# Shaping a minibinder against a Bacillota glycosyltransferase-like protein

A phenylalanine, set beside a tyrosine on a helix, is the most distinctive residue of the site considered here. The target is a glycosyltransferase-like family protein from Bacillota, and the binder is a helical miniprotein of 64 residues.

Target sequence: MYDKKIAFIIVVNNELAFEECKFYISNLIVPNGFNVEVIPMRNANGIAFAYNQCMESSTAKYKVYLHQDVYIRNMNFINDLLNIFNLDKDIGLIGMCGAKTLPASGVWWESSITVGRVYESHTGHMSLLEFNKINSNYEEIEAVDGLLIATQYDLKWRDDIFKGWHFYDLSQCLEFINKGYKVVVPRQETPWCVHDCGLVNTSNGFDFYRDLFLKTYKS

Starting binder: MTVMHLLRELKKGRELTPEERERIRSYFYVMQGEAPSEEELERMSIEEIKAVFERDYPGILEER

Predicted complex (target, then binder):
Amino acid sequence: MYDKKIAFIIVVNNELAFEECKFYISNLIVPNGFNVEVIPMRNANGIAFAYNQCMESSTAKYKVYLHQDVYIRNMNFINDLLNIFNLDKDIGLIGMCGAKTLPASGVWWESSITVGRVYESHTGHMSLLEFNKINSNYEEIEAVDGLLIATQYDLKWRDDIFKGWHFYDLSQCLEFINKGYKVVVPRQETPWCVHDCGLVNTSNGFDFYRDLFLKTYKS
Amino acid sequence: MTVMHLLRELKKGRELTPEERERIRSYFYVMQGEAPSEEELERMSIEEIKAVFERDYPGILEER
């Protein structure tokens, strides 16, 4: 594991989106002595398995798993991540938005306390999706959205259970918490990311994997 | 279609819809903190658009 190496891991099935995603990664300020790699995974049938393949192939200590349609607009992103991880070695996972407490439904955005911020485009226009304000450097929480997940420790994604495109993210949060690590969302003076998602499609087995998630973690 | 690719279509001379123009305007705002009005964007040459976007993102209009 290389302490001065960061990998950006992206599952790709839309080359135009990936081109833009990669362009903004290439614009990030790189700390002195750091190596940056971008690892695309194409032809994936499920995201947890693809993330495991990429994670195991990389020697980077820091790994950022993001959707191909996430554009990092905070040019100081790498330094800001490192600063958060350096505050507490128990911080294992950083996300951009999520739920302080995971609700009984398993759907994080239904939580009574959600935090973080992102620009998003699911209505066809870029707009601020803003949850509760974070007043300290970060907020410790139970679940983050999978649009972007950064880690400083390698834990296996539960690809034995989550074989599709849903709940791999919440599963990973709980796996880190069960190992005694913290899951956090940083204070963002402006959103660090744009999620250029267009129209949301939940017809890809969302309810099936929600039920599996609840069975696995809430029993 | 992503905003980067809409800008490339505009560079090639394709007339954008009002929805596509608003998507570009909102993108200017979120990526750079300010945006031209819809009327200003309509009047801007490709060189003016290039100057604005490439202020913070050199090369965004270049194809791979």

All structures are modeled, and every effect on binding is a prediction drawn from them, not a measurement.

At the start, binder Met4, Tyr57 and Ile60 gather around that phenylalanine, target Phe23, with Tyr57 also reaching target Asn27 and Met75. Binder Tyr27 and Met31 lie against target Tyr24, and Met31 also meets target Arg73. Binder Val30 makes a backbone hydrogen bond to Arg73 and touches target Val194, while binder Arg23 forms a salt bridge with target Asp196.

Each trial mutates the best binder so far, called the template, and is judged against it.

## 1. Met4 and Tyr27

With leucine in place of Met4 and methionine in place of Tyr27, the design ranks worse. The original side chains rest on target Phe23 and Tyr24, respectively, whereas the variant has no reliable placement. Neither mutation can be blamed individually.

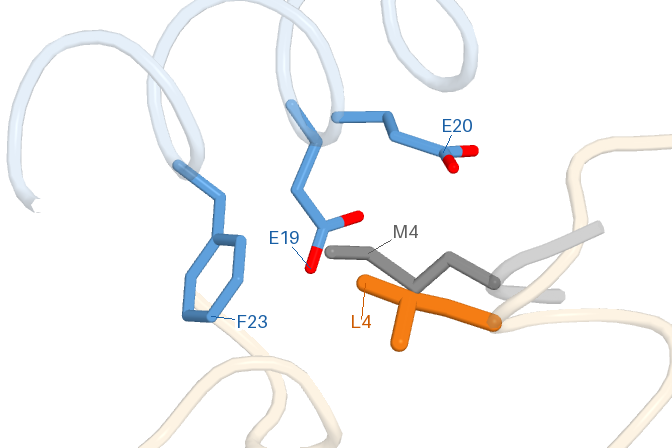
Leucine (orange) in place of Met4 (gray), overlaid on the template's pose, with target Glu19, Glu20 and Phe23 in blue. Only one of the repeated predictions is pictured each time, with dashes for its possible hydrogen bonds; the text goes by what most predictions agree on, which may be fewer bonds.

## 2. Asp56

Proline in place of Asp56 makes predicted binding far weaker. The aspartate only grazes target Met75, but it belongs to the binder's fourth helix. Proline lacks an amide hydrogen and may distort that helix beside binder Tyr57, which could explain why the binding geometry becomes uncertain.

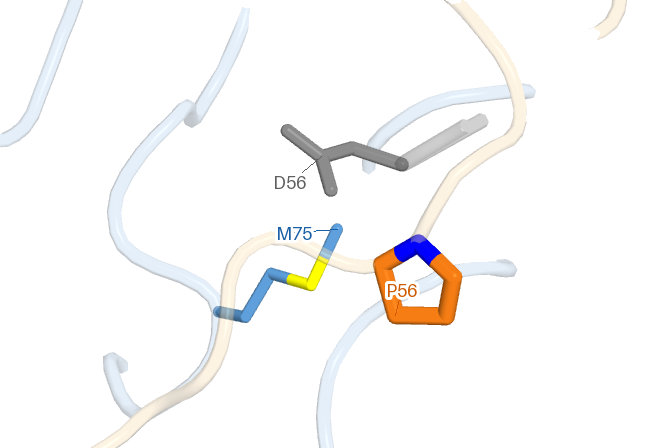
Proline in place of Asp56, overlaid on the template's pose, with target Met75.

## 3. Pro58

Valine in place of Pro58 ranks worse. This loop proline has no consistent target contact, yet without it the binder cannot be placed with confidence. Its rigid ring may help to position the neighboring binder residues Tyr57 and Ile60.

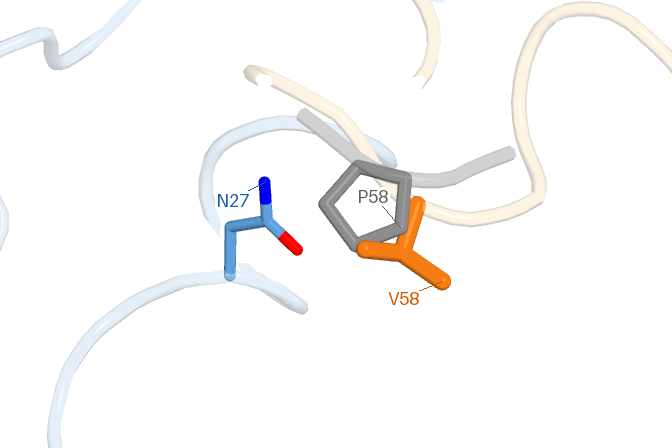
Valine in place of Pro58, overlaid on the template's pose, with target Asn27.

## 4. Glu19 and Arg64

Aspartate in place of binder Glu19 and isoleucine in place of Arg64 leave the ranking about the same. Neither position, in the second helix and at the chain's end, engages the target steadily before or after. The binder shifts and its Ile60 leaves target Phe23, at no evident net cost. The starting design remains the template.

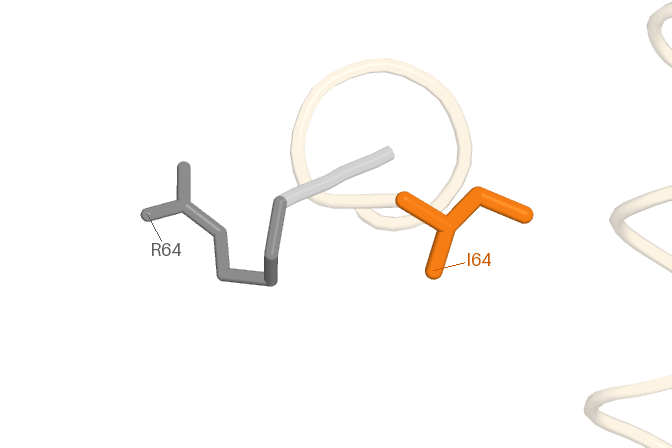
Isoleucine in place of Arg64, with the template overlaid on the new pose and no target residue near enough to draw.

## 5. Met4 and Ile60

With tyrosine in place of Met4 and glutamine in place of Ile60, predicted binding is weaker. Both original residues present nonpolar surface to target Phe23, and the variant finds no dependable pose. The bulkier ring, the polar amide or both may suit that patch poorly.

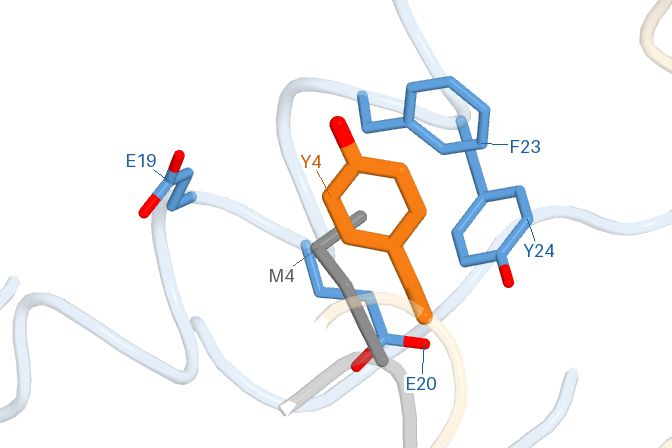
Tyrosine in place of Met4, with target Glu19, Glu20, Phe23 and Tyr24.

## 6. Tyr27

Phenylalanine in place of Tyr27 ranks worse. The tyrosine leans on target Tyr24 from the second helix, and removing only its hydroxyl leaves the pose in doubt. No hydrogen bond is identified for that group, so the contacts do not explain the loss.

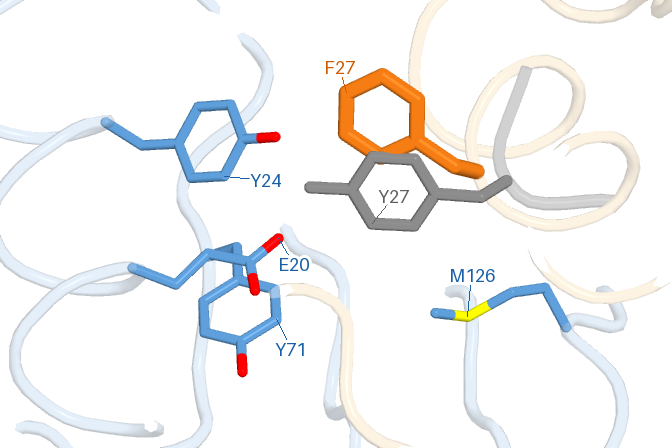
Phenylalanine in place of Tyr27, overlaid on the template's pose, with target Glu20, Tyr24, Tyr71 and Met126.

## 7. Leu41

Valine in place of Leu41 ranks better and enters the template. Neither residue makes steady target contact from the third helix, so the effect is presumably indirect. Binder Thr2 gains a hydrogen bond to target Glu19, while binder Tyr27 and Ile60 lose their packing against target Tyr24 and Phe23, respectively.

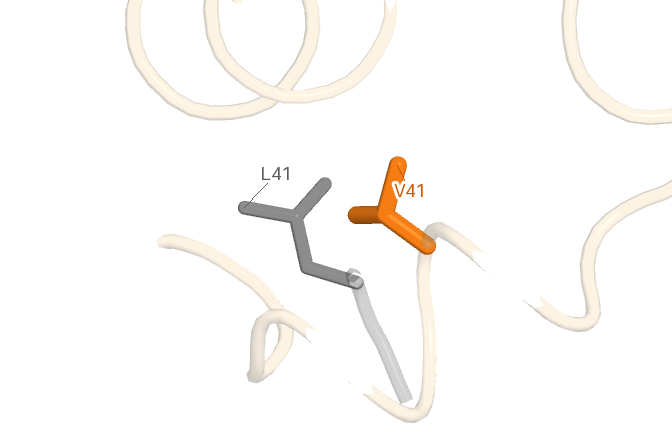
Valine in place of Leu41, with no target residue near enough to draw.

## 8. Val3 and Leu7

With histidine in place of Val3 and tryptophan in place of Leu7, predicted binding is much weaker. In the template, both first-helix residues lie against target Phe23, and Val3 also meets target Glu20 through packing and a backbone hydrogen bond. The variant has no trustworthy placement, perhaps because one or both larger rings crowd this face.

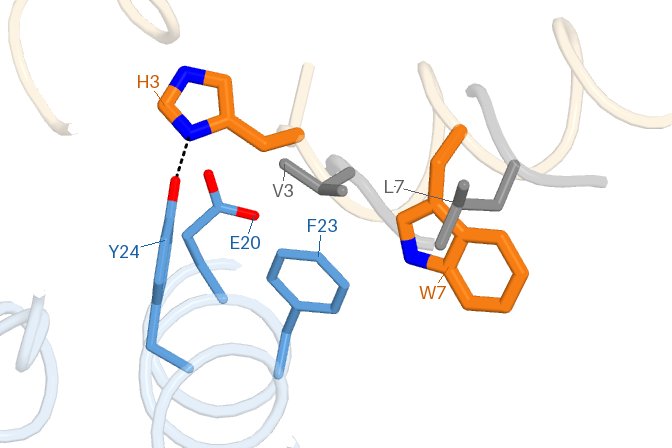
Histidine in place of Val3 and tryptophan in place of Leu7, with target Glu20, Phe23 and Tyr24.

## 9. Tyr57

Tryptophan in place of Tyr57 ranks worse. The larger loop residue keeps target Asn27 and Met75 but trades Phe23 for Tyr24, and binder Thr2 loses its hydrogen bond to target Glu19. On this template, the new contact apparently fails to repay those losses.

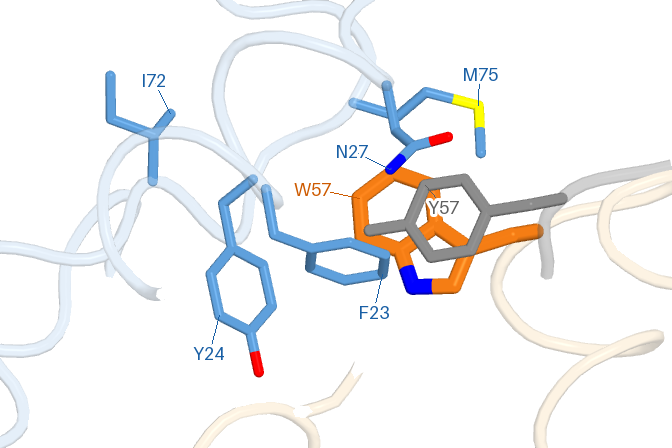
Tryptophan in place of Tyr57, with target Phe23, Tyr24, Asn27, Ile72 and Met75.

## 10. Arg8

Histidine in place of Arg8 leaves predicted binding essentially unchanged and is not retained. The arginine only brushes target Glu19 from the first helix, and histidine makes no lasting contact, so there seems to be little to lose in this pose.

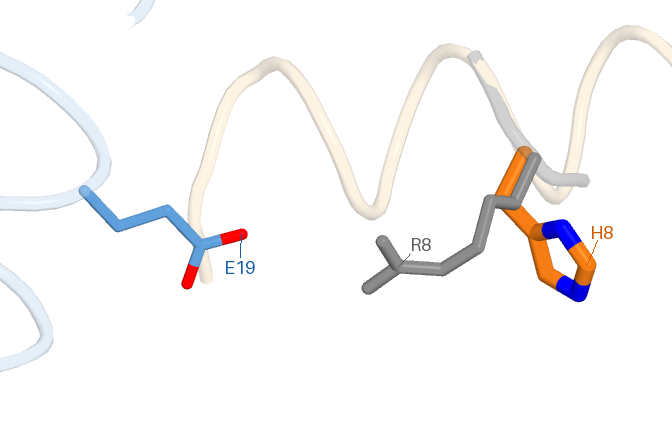
Histidine in place of Arg8, with target Glu19.

## 11. Leu7

Phenylalanine in place of Leu7 ranks far worse. Leucine nestles against target Phe23, whereas the variant cannot be positioned reliably. Together with trial 8, this suggests that the space suits a branched aliphatic side chain better than a rigid aromatic ring.

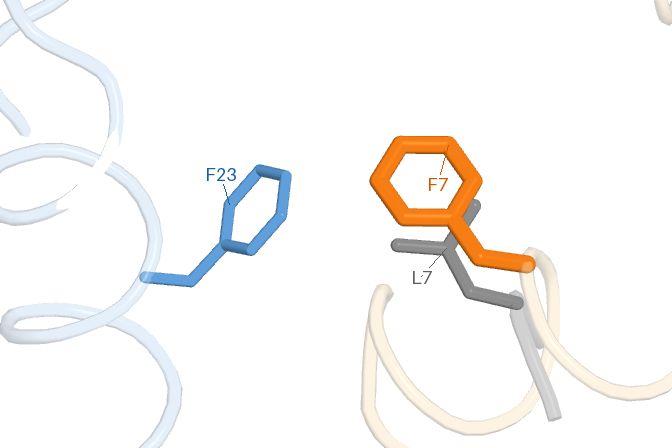
Phenylalanine in place of Leu7, with target Phe23.

## 12. Met31

With valine in place of Met31, the ranking hardly moves, and the template keeps methionine. The shorter second-helix residue gives up packing against target Tyr24 and Met75 but preserves the backbone hydrogen bond to target Arg73. The backbone may therefore matter more here than side-chain reach.

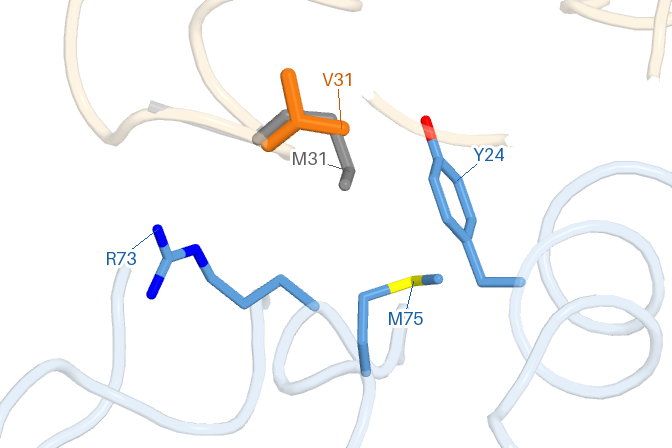
Valine in place of Met31, with target Tyr24, Arg73 and Met75.

## 13. Tyr27 and Ile46

Phenylalanine in place of Tyr27, together with valine in place of Ile46, makes predicted binding far weaker. Tyr27 now only skims target Tyr24, and Ile46, in the fourth helix, has no steady target contact, so the interface offers little explanation for the uncertain pose. Phenylalanine is already unfavorable alone in trial 6, but valine's share is unknown.

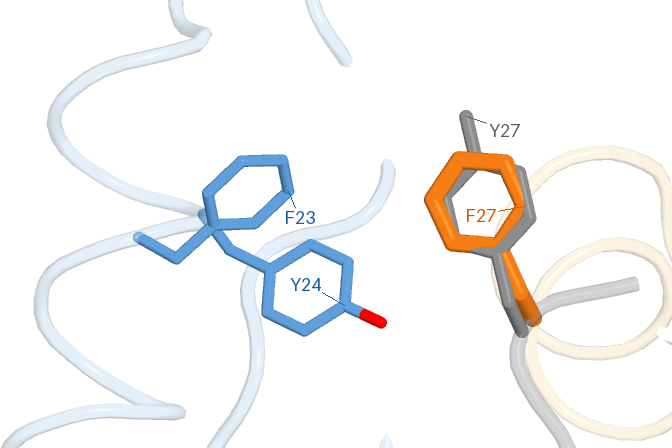
Phenylalanine in place of Tyr27, with target Phe23 and Tyr24.

## 14. Tyr27 and Glu34

Methionine in place of Tyr27, together with glycine in place of Glu34, makes predicted binding stronger, and both are carried forward. Methionine settles against target Phe23 and Tyr24, where tyrosine merely grazes the latter. Loop position 34 makes no steady contact either way.

Binder Val3 and Met4 gain backbone hydrogen bonds to target Glu19, which Val3 also packs against. Meanwhile, binder Thr2 and Val3 lose their respective bonds to target Glu19 and Glu20, and Met4 leaves target Phe23. Flexible methionine may fit the aromatic pair well, but it also appears in the unfavorable trial 1, and glycine may contribute.

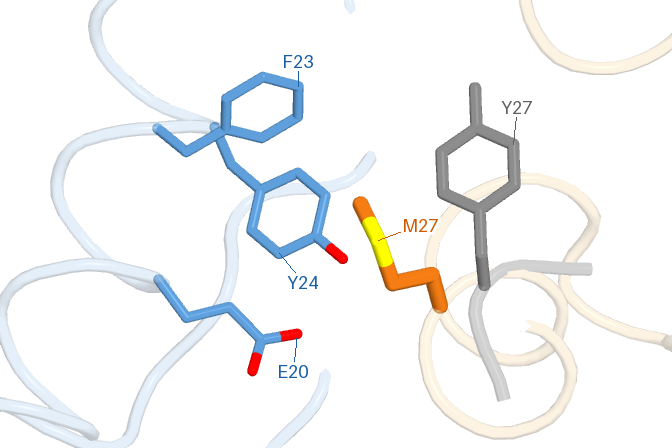
Methionine in place of Tyr27, with target Glu20, Phe23 and Tyr24.

## 15. Val30

Glutamate in place of Val30 ranks far worse. From the second helix, valine contacts target Tyr24, Tyr71 and Val194 and makes a backbone hydrogen bond to Arg73. No convincing pose survives the mutation, plausibly because burying a charge on this largely nonpolar surface is costly.

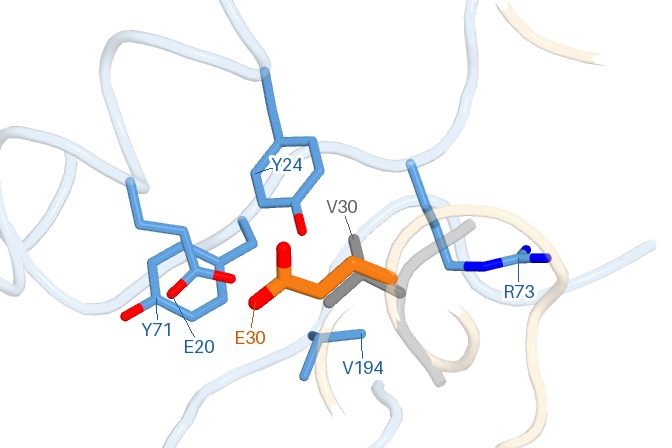
Glutamate in place of Val30, overlaid on the template's pose, with target Glu20, Tyr24, Tyr71, Arg73 and Val194.

## 16. Val30 and Tyr57

With asparagine in place of Val30 and methionine in place of Tyr57, predicted binding is much weaker. One mutation puts a polar amide into valine's nonpolar site, and the other removes the ring lying against target Phe23, Asn27 and Met75. Either could account for the poorly defined pose.

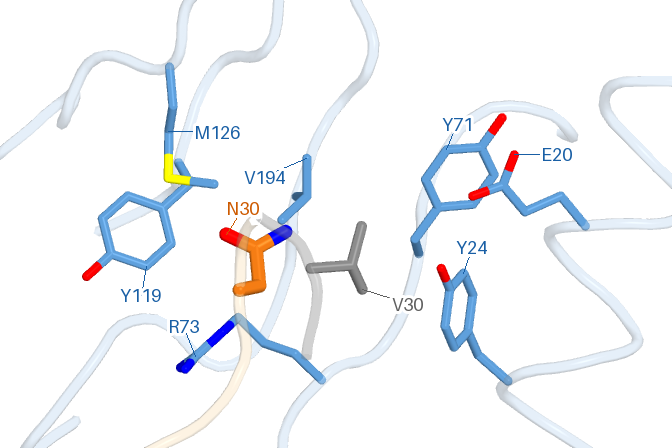
Asparagine in place of Val30, overlaid on the template's pose, with target residues including Tyr24, Tyr71, Arg73 and Val194.

## 17. Lys50

Alanine in place of Lys50 ranks better and joins the template. Neither side chain contacts the target steadily from the fourth helix, but the pose shifts. Binder Thr2 and Val3 exchange their contacts with target Glu19 for hydrogen bonds to Glu20, and binder Met4 now rests against Glu19. Alanine's preference for helices may help, although the cause remains unclear.

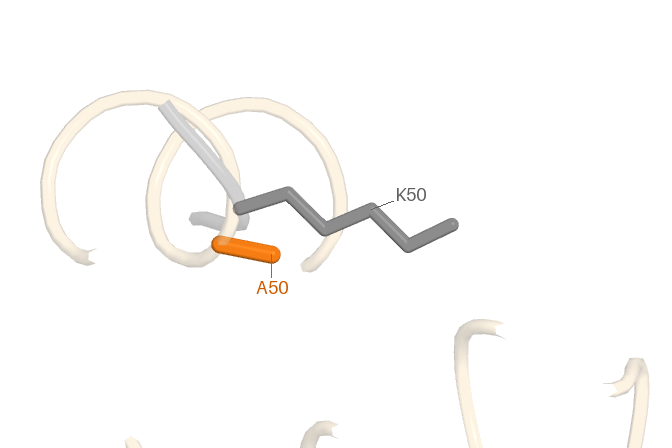
Alanine in place of Lys50, with the previous template overlaid on the new pose and no target residue near enough to draw.

## 18. Tyr57

Tryptophan in place of Tyr57 gives stronger predicted binding and is kept. Here tyrosine reaches only target Phe23 and Tyr24, while tryptophan holds both and adds Asn27 and Met75. The same mutation loses Phe23 in trial 9, which suggests that the intervening changes let the broad ring span the whole patch.

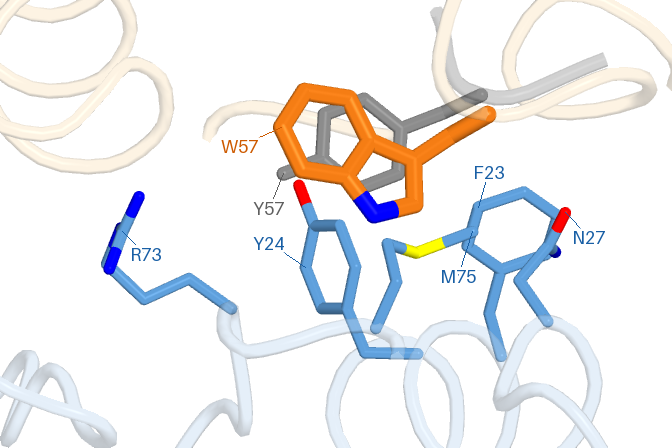
Tryptophan in place of Tyr57, with target Phe23, Tyr24, Asn27, Arg73 and Met75.

## The resulting design

The design from trial 18 is the best overall. It carries Met27, Gly34, Val41, Ala50 and Trp57, ranks far better than the start, and has a confidently predicted interface.

Final binder: MTVMHLLRELKKGRELTPEERERIRSMFYVMQGGAPSEEEVERMSIEEIAAVFERDWPGILEER

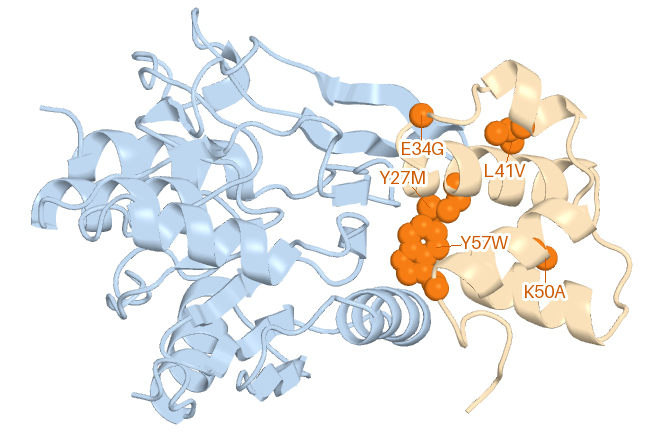
The whole final complex, with the target pale blue, the binder pale orange and side chains that differ from the start as orange spheres.

## What the target asks of a binder

The predictions favor nonpolar coverage of target Phe23 and Tyr24, supplied in the final model by binder Trp57 and Ile60, with Met4 and Met31 alongside. An aromatic residue suits position 57, although the choice between tyrosine and tryptophan depends on the rest of the design.

Over the target's strands, they favor a small hydrophobic residue at binder position 30. Valine there meets target Tyr119, Met126 and Val194, while flexible binder Met27 ends up against target Tyr71, Met126 and Asp196. Binder positions 30 and 31 both make backbone hydrogen bonds to target Arg73, and position 31 tolerates valine on the template tested.

Target Glu19 and Glu20 are met by the binder's amino-terminal end, through hydrogen bonds from Thr2 and His5, backbone hydrogen bonds at Val3 and Met4, and a salt bridge from Arg8.

The predictions disfavor aromatic rings at binder position 7, phenylalanine at 27, glutamate and possibly other polar residues at 30, proline at 56, and valine in place of Pro58. They also favor Val41 and Ala50, which make no steady target contact, so positions away from the interface deserve testing too.